Client: The target is an HPt domain-containing protein from Sphingomonadales, with this sequence: MNMHTPNDHGLAERVRAHFPDAEGAELAHRVTLLRAIDHAAALRGSTDSWLAAECAKLAHDVASMFVFRRDESVDRLEEATRLSRNLVSAAMRAAALNDPVTPL

The starting minibinder is: MRRRRRLTRRERRLFRSLIRFVRRFFPPDSPRARRLRRRLRRILSRRGLSRDEIREFFRRAYRR

Co-folded model of the target and the binder:
Amino acid sequence: MNMHTPNDHGLAERVRAHFPDAEGAELAHRVTLLRAIDHAAALRGSTDSWLAAECAKLAHDVASMFVFRRDESVDRLEEATRLSRNLVSAAMRAAALNDPVTPL
Amino acid sequence: MRRRRRLTRRERRLFRSLIRFVRRFFPPDSPRARRLRRRLRRILSRRGLSRDEIREFFRRAYRR
């Protein structure tokens, strides 16, 4: 099954398929966690940076652990969301730092 | 040429938050907690922290 690419409409539908009652902040956080999963996966596949890949793996792990977690408070979802976003940002910054070609 | 990079204040705050997060949400010996800690230790090592500095990094995060 393909993961959703950057499409918030489809991300919200995926959350509602699992949590029909999700709305407001809960829905927003779970959508953001799905977005972090998709973004982290794309970074892993496209970066030559070891640091970027490892930060992306951390972001993916955190987000995937929480995106569909049942009976989770909005505060805990917010915490996971914030951490996942910051890890994706760290991965993006690491990926943006191009290493010069190092002669051997 | 290889350059050692110190952690920025933002990175220190982020990784400490990750350590605390793992402690709060997972049993200490869970496979997921071990995987996250192992990954973070690799990052810290690549950023130039020694084994003792990494140990202290985790210890300080647990105290707060």

Consultant: The structures and outcomes here are all computational predictions, and no effect on binding has been measured experimentally.

Client: What does R24K+R39Y do as a first step?

Consultant: The modelled interface deteriorates. In the binder's first helix, Lys24 keeps the salt bridge to target Glu79. In its second, Tyr39 still lies against target Lys57 and Leu58 but loses arginine's salt bridges to Glu54 and Asp61. That loss is the likelier cause, though the mutations come together.

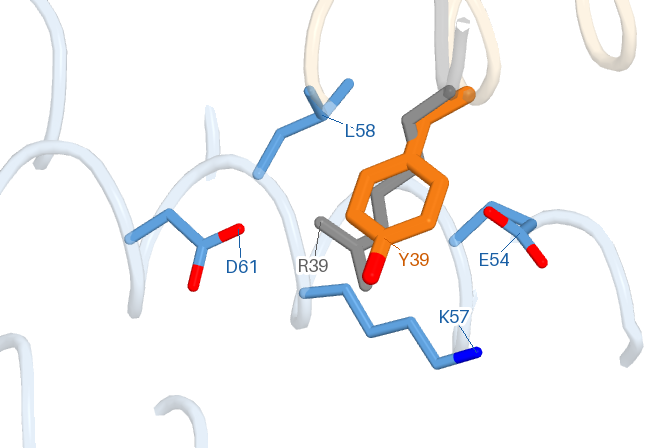
R39Y beside Glu54, Lys57, Leu58 and Asp61, with the old side chain gray, the new one orange and target residues blue. Only one of the repeated predictions is pictured each time, with dashes for its possible hydrogen bonds; the text counts only contacts that most of the models share.

Client: What about F15V, in the first helix?

Consultant: It is predicted to be very harmful, leaving no reliable binding pose. Binder Phe15 has no consistent target contact in the parent, so its large ring may instead support the binder's own fold.

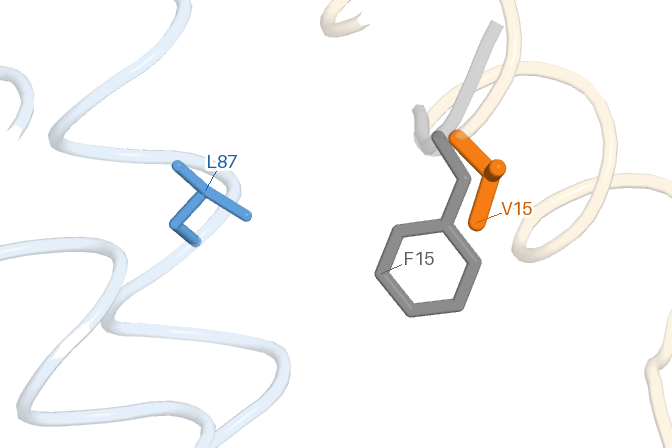
F15V near target Leu87.

Client: And R42A, in the second helix?

Consultant: This is predicted to be harmless. Binder Arg42 rests against target Trp50 and pairs with Glu54, whereas alanine only grazes Trp50. Those contacts seem dispensable, and the parent stays.

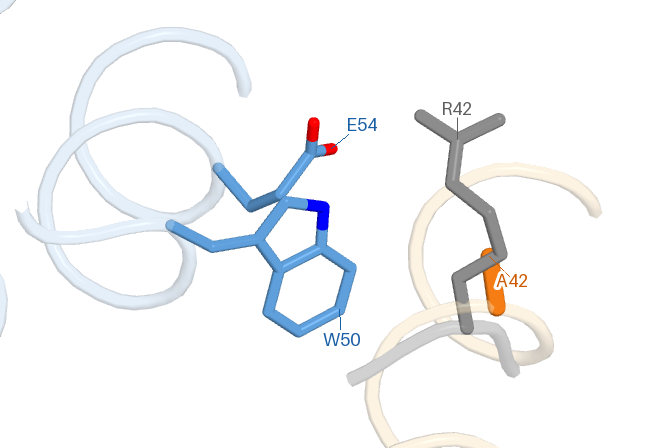
R42A with target Trp50 and Glu54.

Client: How does S17T+F21L fare?

Consultant: The modelled interface deteriorates sharply, and the binder's placement becomes uncertain. In the parent, binder Ser17 only brushes target Leu83, but binder Phe21 nestles among Val62, Phe66, Glu79, Ala80 and Leu83. Leucine may underfill that largely hydrophobic site, although threonine could share the blame.

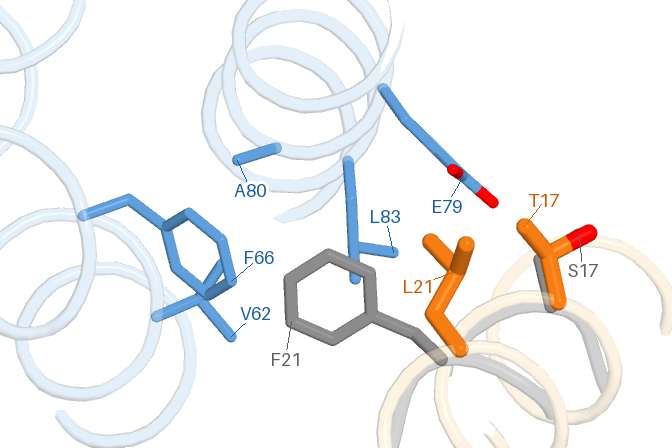
S17T+F21L laid onto the parent's pose, with target Val62, Phe66, Glu79, Ala80 and Leu83.

Client: What happens with L40E?

Consultant: It is predicted to be severely harmful, with no dependable pose. Leu40, in the binder's second helix, makes no lasting target contact. Glutamate may put a charge where the helices need a hydrophobic side chain between them.

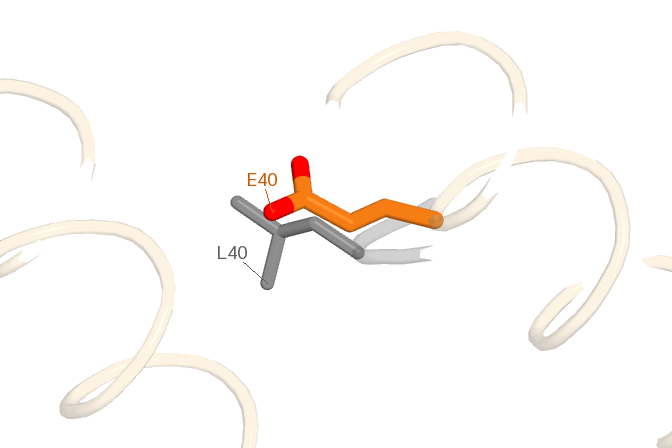
L40E, with no target residue close enough to draw.

Client: And L18W+R32F?

Consultant: The modelled interface deteriorates badly, and the pose cannot be trusted. In the parent, binder Leu18 fits against target Leu58 and Leu83, while binder Arg32 touches Met65. Tryptophan may be too bulky between those leucines, but its effect cannot be separated from phenylalanine's.

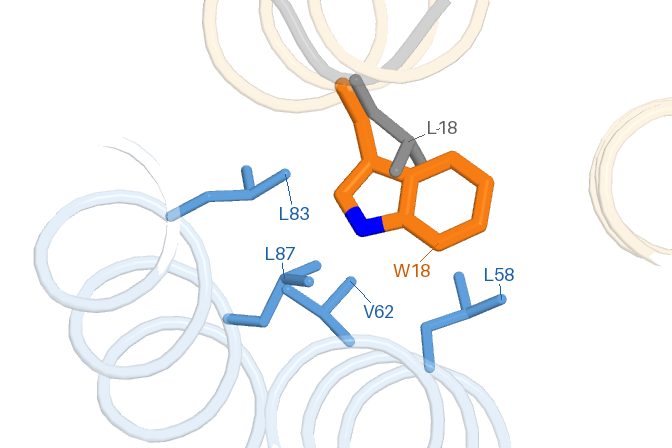
L18W among target Leu58, Val62, Leu83 and Leu87.

Client: What does R39Q do?

Consultant: It is predicted to be harmful. Like tyrosine, glutamine keeps contact with target Lys57 and Leu58 while giving up the salt bridges to Glu54 and Asp61. This single mutation suggests that the positive charge at binder position 39 matters.

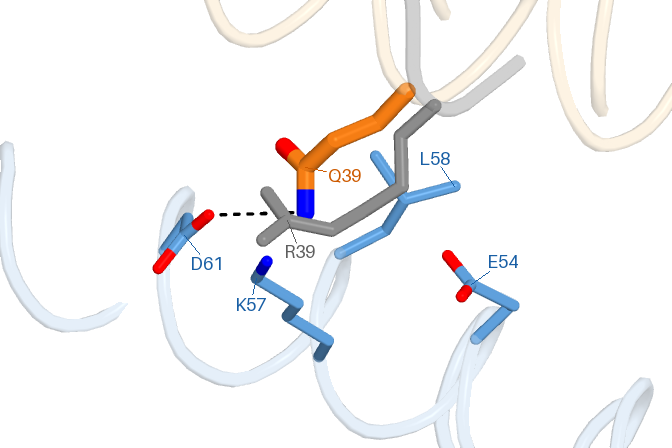
R39Q with target Glu54, Lys57, Leu58 and Asp61.

Client: How about I43M, in the second helix?

Consultant: The modelled interface deteriorates. Methionine retains isoleucine's contacts with target Glu54 and Leu58 and also reaches Trp50, so lost contacts are not the explanation. The stiffer, branched isoleucine may simply fit better.

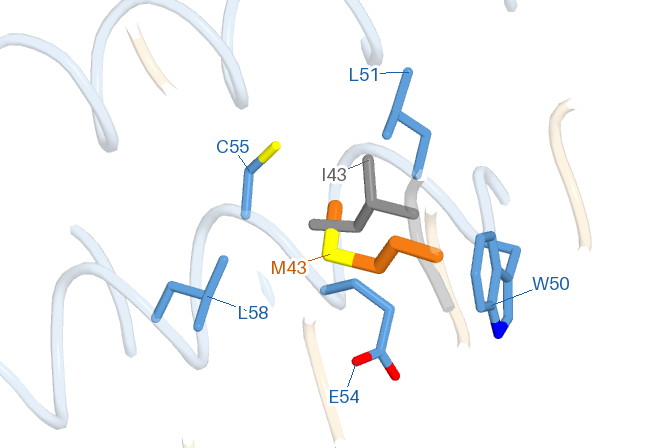
I43M with target Trp50, Leu51, Glu54, Cys55 and Leu58.

Client: And F25L, in the first helix?

Consultant: It is predicted to be harmless, and the parent remains. Leucine keeps target Phe66 and Arg76 but lets go of Glu79. Elsewhere, binder Arg47 gains target Leu51, while binder Leu18 and Phe21 lose Leu83 and Val62 respectively. An aromatic ring appears optional at position 25.

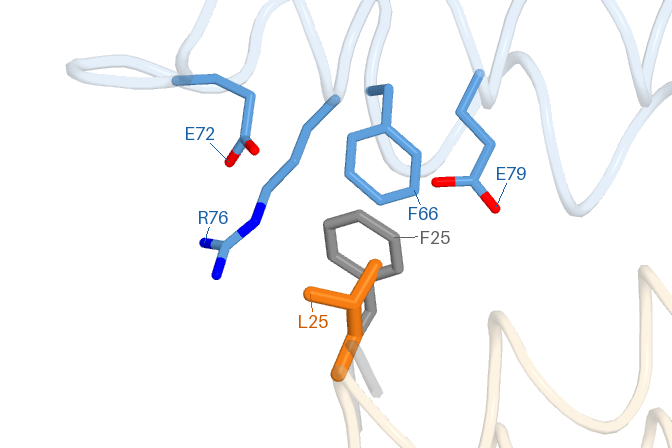
F25L with target Phe66, Glu72, Arg76 and Glu79.

Client: What comes of R32E?

Consultant: The modelled interface improves greatly, and this becomes the parent. Binder position 32, in the second helix, touches target Met65 before and after, and binder Arg47 gains contact with Leu51. That hardly explains so large a change. Glutamate may ease charge repulsion within this arginine-rich binder.

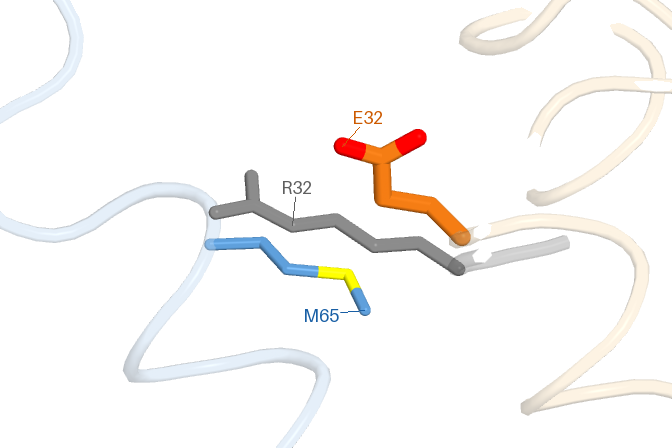
R32E beside target Met65.

Client: What about R35H+L36Y, in the same helix?

Consultant: The pair is predicted to be harmful. Binder His35 hydrogen-bonds to target Asp61, which arginine only skims. Binder Tyr36 extends leucine's Met65 contact to Leu58, Asp61 and Val62, and hydrogen-bonds to the Val62 backbone. However, binder Phe26 loses target Phe66, and binder Arg39 loses its Asp61 salt bridge. The new contacts may displace more valuable ones.

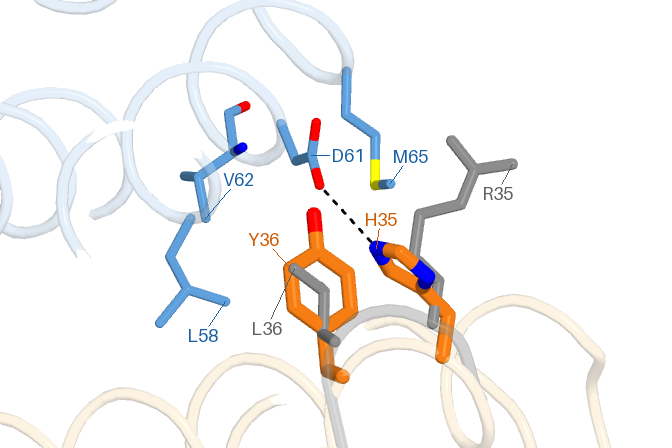
R35H+L36Y with target Leu58, Asp61, Val62 and Met65.

Client: And R23K+F25M?

Consultant: The modelled interface improves, so both mutations are carried forward. Binder position 23 has no regular target contact either way. Binder Met25 preserves phenylalanine's contacts with target Phe66, Arg76 and Glu79, and its backbone now hydrogen-bonds to Arg76, although binder Arg47 leaves Leu51. Methionine's flexibility may permit that bond, but neither mutation is tested alone.

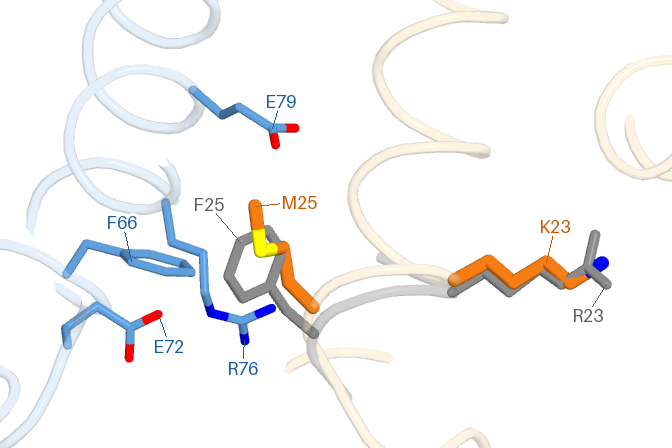
R23K+F25M with target Phe66, Glu72, Arg76 and Glu79.

Client: What does R4H do?

Consultant: It is predicted to be harmless and is not kept. In the binder's opening loop, neither arginine nor histidine settles against the target.

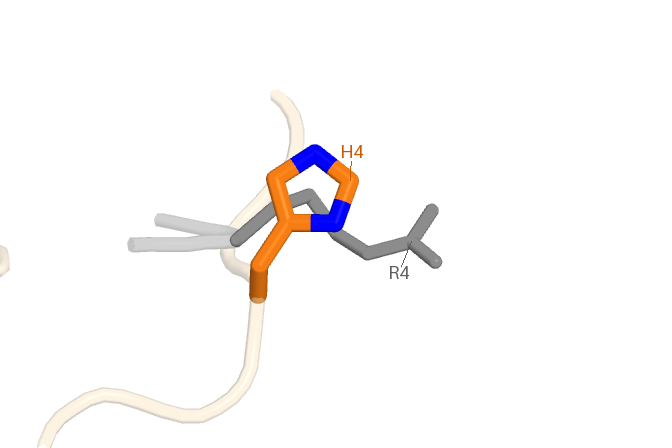
R4H, with no target residue near enough to show.

Client: And R46L, late in the second helix?

Consultant: The modelled interface holds level. Leucine adds target Leu51 and Glu54 to arginine's Trp50 contact. Binder Arg35, Arg42 and Ile43 also pick up target Met65, Glu54 and Cys55 respectively, yet the extra packing brings no predicted benefit, and the parent stands.

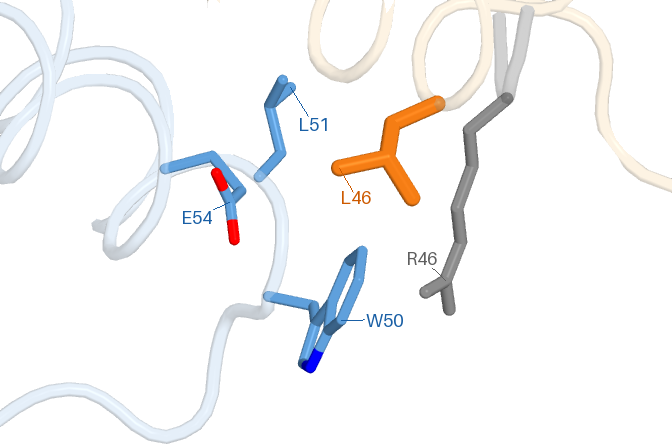
R46L with target Trp50, Leu51 and Glu54.

Client: How does R10Q+R24N turn out?

Consultant: Together they are predicted to be harmless and are not adopted. In the binder's first helix, Gln10 replaces a like-charge encounter with target Arg93 with a hydrogen bond. Binder Asn24 gives up the Glu79 salt bridge and only grazes Arg76. The gain and loss may cancel, or both may be minor.

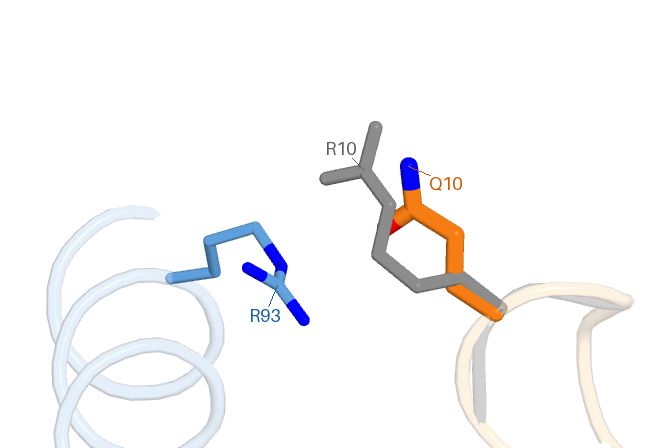
R10Q beside target Arg93.

Client: What about S45A?

Consultant: The modelled interface is essentially unchanged, and the parent stays. Alanine generally suits a helix like the binder's second, but neither it nor serine engages the target here.

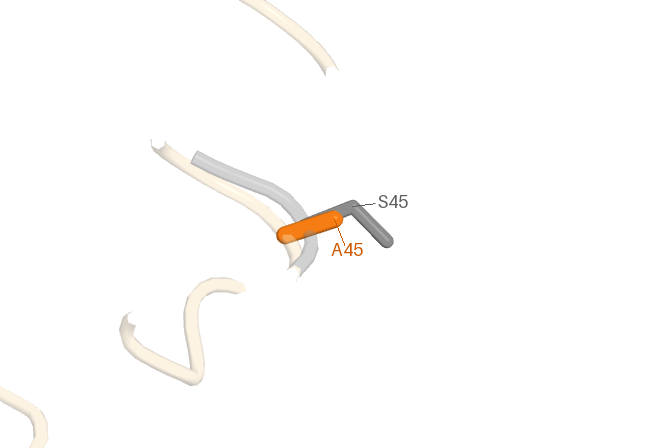
S45A, with no target residue within drawing range.

Client: And R6P+R46M?

Consultant: This step is predicted to be harmless, with nothing carried forward. Binder loop position 6 stays free of firm target contact. Binder Met46 reaches beyond target Trp50 to Leu51, Glu54 and Val101, and binder Arg47 regains Leu51. As with leucine, broader contact from position 46 seems to add little.

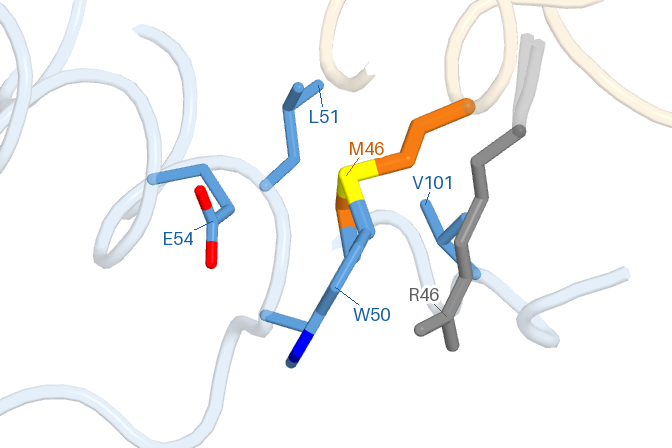
R46M with target Trp50, Leu51, Glu54 and Val101.

Client: What happens with R47A, in the second helix?

Consultant: It is predicted to be helpful and joins the parent. Arginine brushes target Leu51, whereas alanine brushes Trp50. Binder loop residues Arg5 and Leu7 now settle against Leu51, although binder Leu18 loses target Leu83 and binder Arg42 loses its Glu54 salt bridge. Removing the long side chain may make room for that loop.

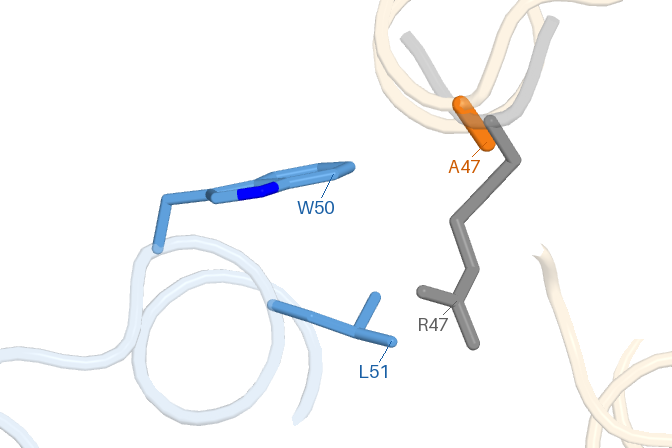
R47A with target Trp50 and Leu51.

Client: Which design is best overall?

Consultant: The one carrying R23K+F25M+R32E+R47A. Its modelled interface is confidently placed and greatly improves on the start: MRRRRRLTRRERRLFRSLIRFVKRMFPPDSPEARRLRRRLRRILSRAGLSRDEIREFFRRAYRR

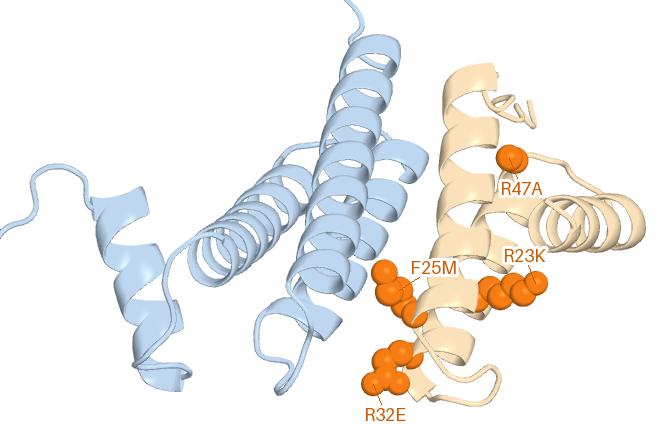
The final complex, with the target pale blue, the binder pale orange and side chains that differ from the start as orange spheres.

Client: What does this target want from a binder?

Consultant: The predictions favor a hydrophobic face on the binder's first helix, with Leu14 against target Asn86 and Leu87, Leu18 against Leu58, and Phe21 in the site around Val62, Phe66 and Leu83. Binder position 25 accepts several hydrophobic side chains against target Phe66 and Arg76, with methionine in the best design, and binder Phe26 covers Met65 and Phe66.

On the second helix, they favor Arg39 bridging target Glu54 and Asp61, Leu36 against Val62 and Met65, and Ile43 against Leu58. They also prefer glutamate at binder position 32 and alanine at 47 to the original arginines, while positions 4, 42, 45 and 46 look tolerant.

They argue against removing the binder's charge at 39, shrinking Phe15 or making Leu40 charged. Paired mutations also suggest caution about shrinking Phe21 or putting bulky rings at 18 and 36. Extra contacts alone do not reliably improve the modelled interface.